An isoleucine sits on a helix of the target, an acetyltransferase, offering a nonpolar surface among largely charged neighbors. A minibinder of 91 residues is modelled against this site. All structures here are computed, and every effect on binding comes from calculation rather than experiment.

Target sequence: MKIVPINAATLPIYRDELARLLTDAVTHGASVGYDTLIPHEDAESYFHSLRPALAKGELLLWIARDERGVIGTVQLELCQKPNGRNRAEVQKLLVHSRARRNGVGQALMKALEQSALQQQRGLLYLDTQAGSAAEALYRSLGYRCLGELPDYAAAPDGYYHPTVIYYKRLFAVNQPSRAIAS

Starting binder sequence: QSESKEEILERLFRKAKQLIYEIVDNVNENGKFTDSDDDQLRKAFKIAAAFIEVAERSGENSRLLDRVKRYLAALAEIVGDGARAFRFRVQ

A model of the two together, with the target as the first chain:
Amino acid sequence: MKIVPINAATLPIYRDELARLLTDAVTHGASVGYDTLIPHEDAESYFHSLRPALAKGELLLWIARDERGVIGTVQLELCQKPNGRNRAEVQKLLVHSRARRNGVGQALMKALEQSALQQQRGLLYLDTQAGSAAEALYRSLGYRCLGELPDYAAAPDGYYHPTVIYYKRLFAVNQPSRAIAS
Amino acid sequence: QSESKEEILERLFRKAKQLIYEIVDNVNENGKFTDSDDDQLRKAFKIAAAFIEVAERSGENSRLLDRVKRYLAALAEIVGDGARAFRFRVQ
């Protein structure tokens, strides 16, 4: 298994496989912004639409691949607000149903966190469907549960489900010795 | 023992995918598209053409054929000048 960063220039190569990964996730009940099965073309269009943000460096994208193809992906949205440059949001963590429980999610998140450090982002946050398998992954990686929002998103089964918000501080930005200088 | 058509198609698909992944890895490592990547692109196009010929001659209408066509279209999008040269056969 190899973790590969994807930029605007290389995204077209993986667009088809990313679309298949997204449709696999929705078919298996994942809450990833879609409440029904999506056509392959719409899934491809979603990933293609990420190219401007990738080109600007406002979004980072990784895949996990093996010899058979893409088995996972994750995105990191870098906050562009002047007062929010310390935070970034983890989005669209997907692991193919054929590759679950093989450390794919952990490997993706480790690569994402290393890049977040390089990007000077000390606060990572995300939300995931309450009761999802992803909660155990995030807790094992040191993420803390902030709380739950009820009736947050419709799952592919058509019912609204709560989301759970998780966060992790990679580092503290307010160092006592440096904060004194203001 | 000769390969079945299915075994030939799978081998061609894996080889095309391997070359494509090597291109992506080199672009990521180098931060730019290089002459070596252009050579690998030409190899990937030849393998994709061989795949399509075998699949169409045998009457195969597999999901693999659709995937190979999508890889070829994606490569053409990435390397616009190369795709134009390939399309017009300016070599």

The isoleucine is target I13. Nearby on the target lie P12, Y14, the acidic D16 and E17, and the basic R15 and R20, with K2 and R65 on strands and D66 through G69 in a loop. The binder presents its first and third helices to this surface. Each design is made from the template, meaning the best sequence so far, and compared with it.

The first design changes Y to R at position 71, in the binder's third helix, and is disfavored by the calculation. Y71 hydrogen bonds to target E17. Arginine could in principle pair with that glutamate, but the variant has no reliable docked structure, so the cause is uncertain. The template keeps its tyrosine.

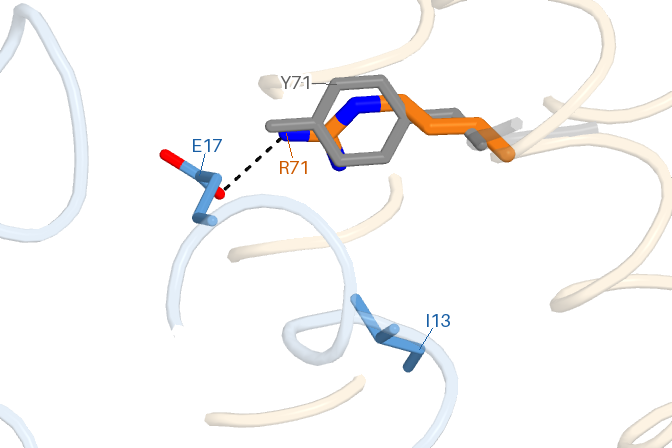
Y to R at binder position 71 near target I13 and E17, with the old side chain gray, the new one orange and target residues blue. Here and below, any dashes link polar atoms that lie close in one sampled model; the text counts only contacts that most of the models share.

Two mutations come together next, A to K at position 74 and G to L at position 80. The calculation strongly disfavors the pair. Binder A74, in the third helix, rests against target P12, while G80 lies in a loop without lasting target contact. A long, charged lysine may not fit where a methyl group did, or leucine may restrict the loop. No dependable complex emerges to tell these possibilities apart, and neither mutation is kept.

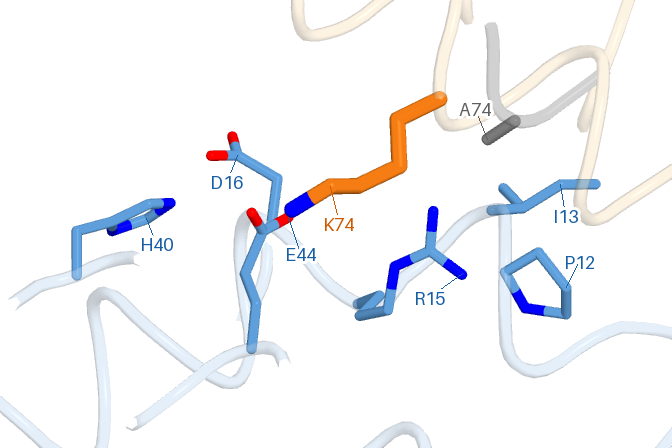
A to K at binder position 74, laid onto the earlier pose, with target P12, I13, R15, D16, H40 and E44.

Changing I to P at position 78 is disfavored. In the template, this loop isoleucine lies against target P12 and I13. Proline has less reach and constrains the backbone, either of which might cost packing in this setting, although the variant's placement is too uncertain to show it. The template stands.

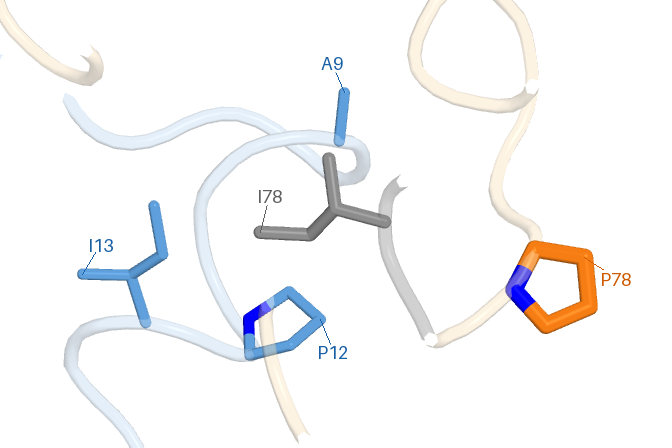
I to P at binder position 78, laid onto the earlier pose, beside target A9, P12 and I13.

With N to T at position 28 and R to N at position 70, the calculation is essentially indifferent. Binder N28, in the first helix, hydrogen bonds to the backbone of target P5, whereas threonine only grazes target T10. Binder R70, in the third helix, forms salt bridges with target D16 and E44, and asparagine gives these up while also removing a positive charge near target R20. Elsewhere, binder Q18 gains a hydrogen bond to the backbone of target E67. Gains and losses may cancel, and the template is unchanged.

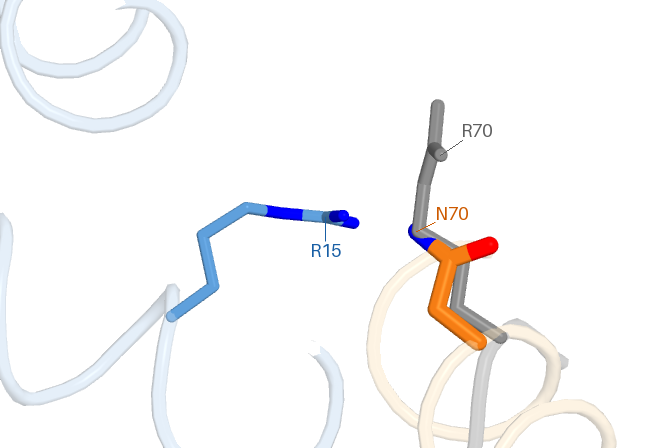
R to N at binder position 70, with the old binder laid onto the new pose and target R15 drawn.

R to D at position 70, made alone, is disfavored by the calculation. The model cannot place this variant with confidence. A plausible reading is that aspartate faces repulsion from target D16 and E44, the former partners of the arginine, which a neutral asparagine would escape. R70 stays.

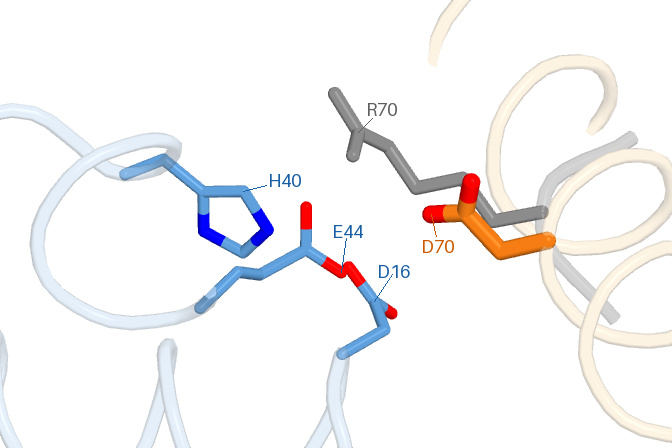
R to D at binder position 70, laid onto the earlier pose, near target D16, H40 and E44.

The mutation I to E at position 20, in the first helix, is heavily disfavored. Binder I20 meets target I13 in a hydrophobic contact, and the glutamate variant yields no trustworthy arrangement. Pressing a carboxylate against hydrocarbon would strip away its water without supplying a partner, which probably explains the penalty. The mutation is dropped.

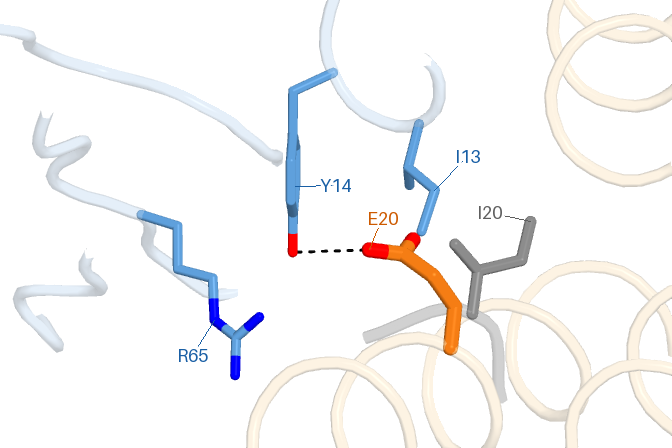
I to E at binder position 20, with target I13, Y14 and R65.

Another design combines I to M at position 20 with N to D at position 28, and is neither favored nor disfavored. Methionine preserves the contact with target I13, consistent with a need for nonpolar character more than for one exact shape. At position 28, the hydrogen bond to target P5 gives way to a backbone hydrogen bond with target N7. The template is retained.

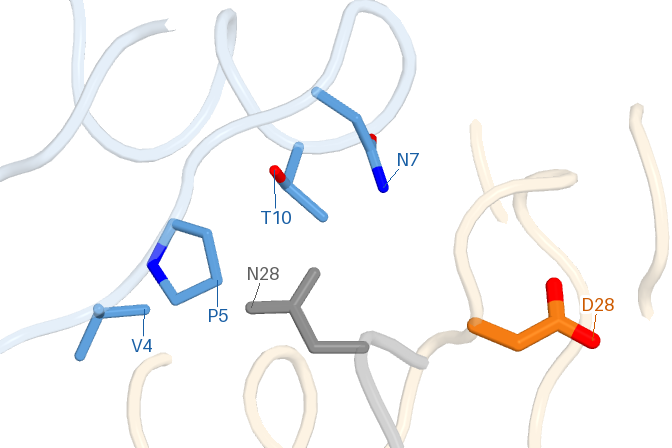
N to D at binder position 28, near target V4, P5, N7 and T10.

Next comes V to F at position 79, which the calculation strongly favors. Neither side chain at this loop position holds a steady contact with the target, but the binder shifts as a whole. Binder F13 now lies against target D16, binder K17 trades its hydrogen bond to the backbone of target R68 for a salt bridge with D16, and binder Q18 reaches the backbone of target E67. Binder Y21 loses its hydrogen bond to target E17, and binder V24 leaves target T10. The larger ring may act indirectly by changing how the binder settles, though local contacts do not explain the gain. This design becomes the template.

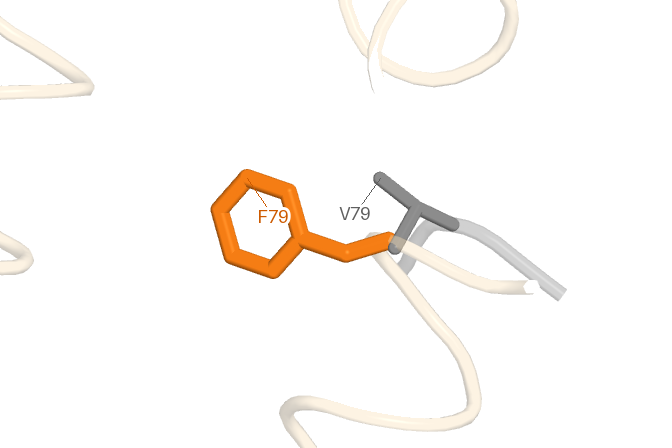
V to F at binder position 79, with no target residue close enough to be drawn.

The following design carries I to V at position 20 and Y to F at position 21, and it is favored. Valine maintains the contact with target I13. The ring at position 21, also in the first helix, still lies against target I13, Y14 and R65, and as phenylalanine it meets E17 too. Since the tyrosine had lost its hydrogen bond to E17, shedding the hydroxyl may let the ring fit more closely. This comparison cannot divide the credit, and both mutations are carried forward.

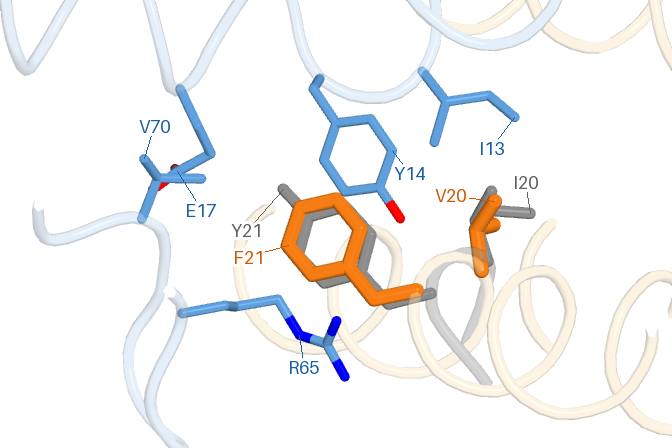
Y to F at binder position 21 and I to V at position 20, with target I13, Y14, E17, R65 and V70.

R to L at position 14 is then paired with I to P at position 78, a combination favored by the calculation. In the first helix, leucine keeps the contact with target R68 without setting one positive charge beside another. Proline leaves target P12 but remains against I13. Binder L75 also gains contact with target I13, binder Y71 hydrogen bonds to its backbone, and binder Q18 adds a bond to the backbone of target D66. Proline alone was disfavored earlier, so either the altered template accommodates it or the leucine outweighs its cost. Both enter the template.

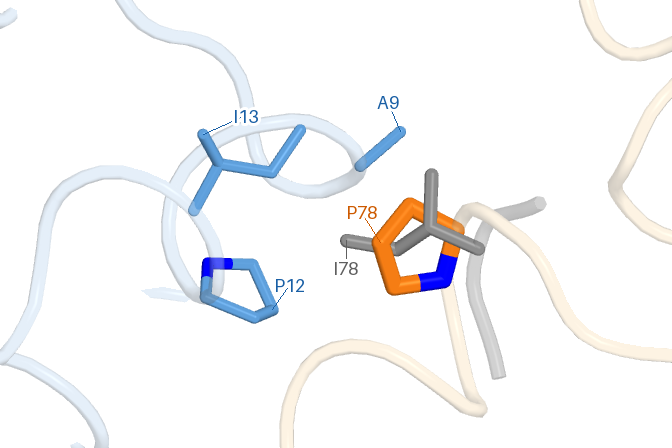
I to P at binder position 78, beside target A9, P12 and I13.

The calculation strongly disfavors F to Y at position 21. Tyrosine retains the contacts with target I13, Y14 and R65 but loses the one with E17. Only a hydroxyl has been added, and it finds no hydrogen bond on the target, so it probably crowds the site or is costly to bury. This single mutation suggests that phenylalanine contributed to the earlier gain alongside valine. F21 remains.

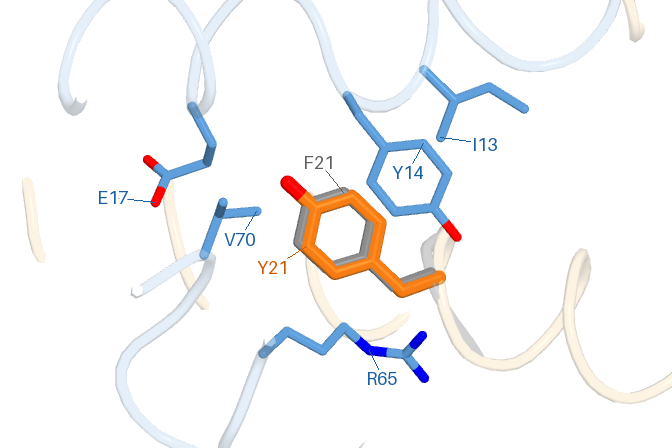
F to Y at binder position 21, among target I13, Y14, E17, R65 and V70.

Y to R at position 71, made on the current template, is sharply disfavored. Here the tyrosine both covers target I13 and hydrogen bonds to its backbone. Arginine instead forms a salt bridge with target D16, close to the like charge of target R20. The binder moves, its F13 and K17 lose their contacts with D16, and its L14 leaves target R68. New salt bridges, including one from binder E29 to target K2, apparently fail to repay these losses, and Y71 is kept.

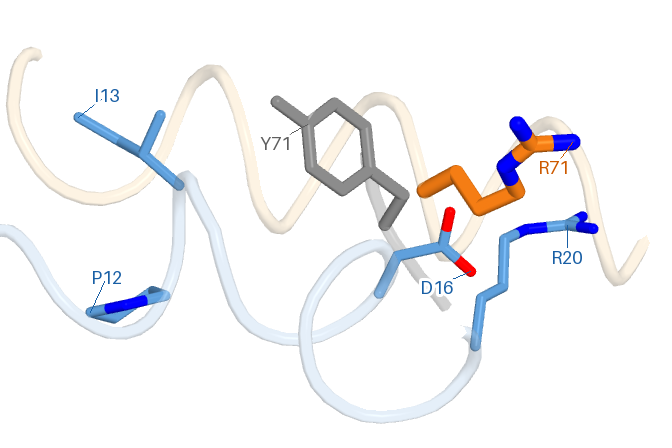
Y to R at binder position 71, with target P12, I13, D16 and R20.

For K to M at position 17, the design is strongly disfavored by the calculation. This lysine in the first helix bridges to target D16 and E17, despite the proximity of target R20. Methionine has similar length but no charge, and only brushes target E67 and R68. The binder slides, with its F13 moving from target D16 to R68 and its Q18 losing the bond to target D66. The lysine's charge therefore seems to hold the helix in register, and it stays in the template.

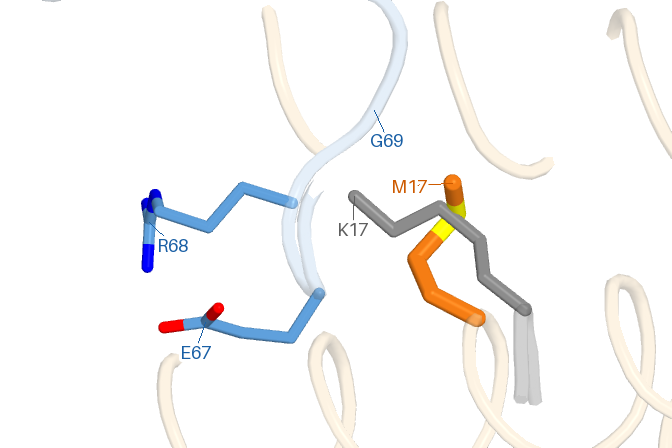
K to M at binder position 17, with the old binder laid onto the new pose, near target E67, R68 and G69.

Combining F to Y at position 21 with A to K at position 74 is also heavily disfavored. Binder F21 is well surrounded in the template, while A74 makes only glancing contact with target P12 and R15. The variant has no credible docked structure. Tyrosine alone already carries a large penalty, so little can be inferred about the lysine, and neither is adopted.

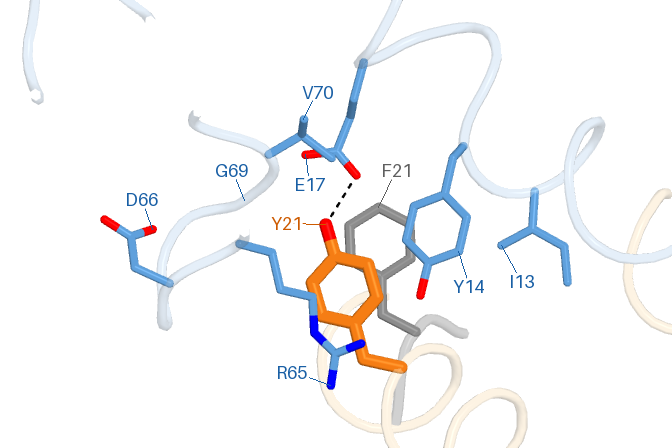
F to Y at binder position 21, with target I13, Y14, E17, R65, D66, G69 and V70.

Q to N at position 18, together with A to K at position 74, is disfavored by a wide margin. Binder Q18, in the first helix, hydrogen bonds to the backbone of target D66 and E67. The shorter asparagine may fall short of that loop, and lysine could be unwelcome near target P12 and R15. With no reliable model of the complex, neither can be singled out, and the template is kept.

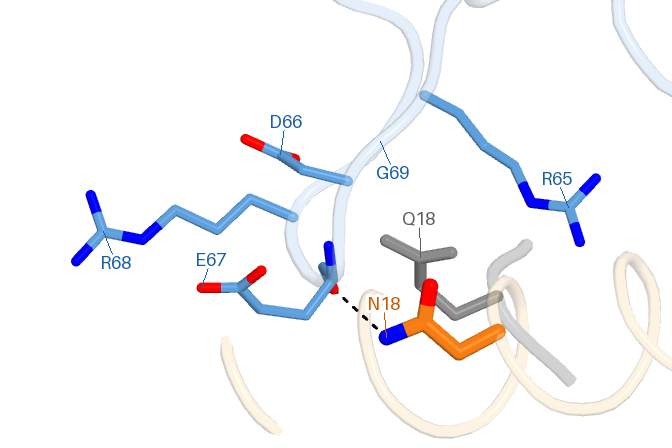
Q to N at binder position 18, beside target R65, D66, E67, R68 and G69.

The best design overall is the template carrying L14, V20, F21, P78 and F79. The calculation strongly favors it over the starting binder and predicts its interface with confidence.

Final binder sequence: QSESKEEILERLFLKAKQLVFEIVDNVNENGKFTDSDDDQLRKAFKIAAAFIEVAERSGENSRLLDRVKRYLAALAEPFGDGARAFRFRVQ

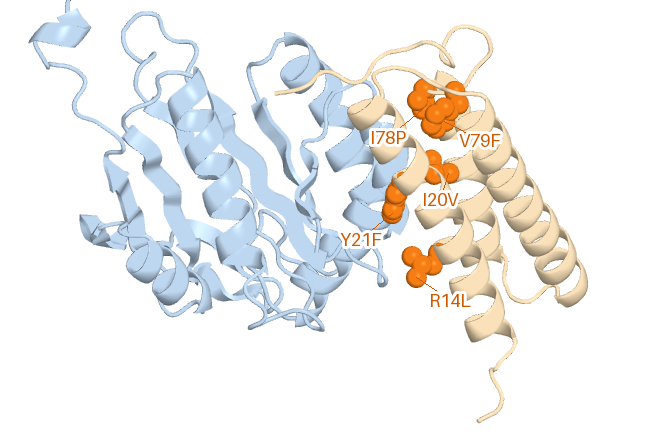
The final complex, with the target pale blue, the binder pale orange and side chains that differ from the start shown as orange spheres.

The predictions favor a binder that surrounds target I13 with nonpolar and aromatic side chains, here V20, F21, V24, Y71, L75, P78 and F79. The clearest preferences are for an uncharged hydrophobic residue at binder position 20, phenylalanine over tyrosine at 21, tyrosine over arginine at 71, and phenylalanine over valine at 79, although that ring shows contact with I13 only in a later template. Around this center, they favor a positive charge at binder position 17 for target D16 and E17. The best model also places binder Q18 against the backbone of the target loop, L14 against target R68, D25 against target K2 and R65, and R67, R70 and E77 in salt bridges with target D16, E44 and R51, respectively.

The calculations argue against an acid at binder position 20 or 70, a hydroxyl on the ring at 21, and trading the packing at 71 for a salt bridge. Lysine at 74 appears only in strongly disfavored designs, though never alone. Position 28 seems tolerant in the pairs tried, while proline at 78 is favored only in combination and should be judged in the template that carries it.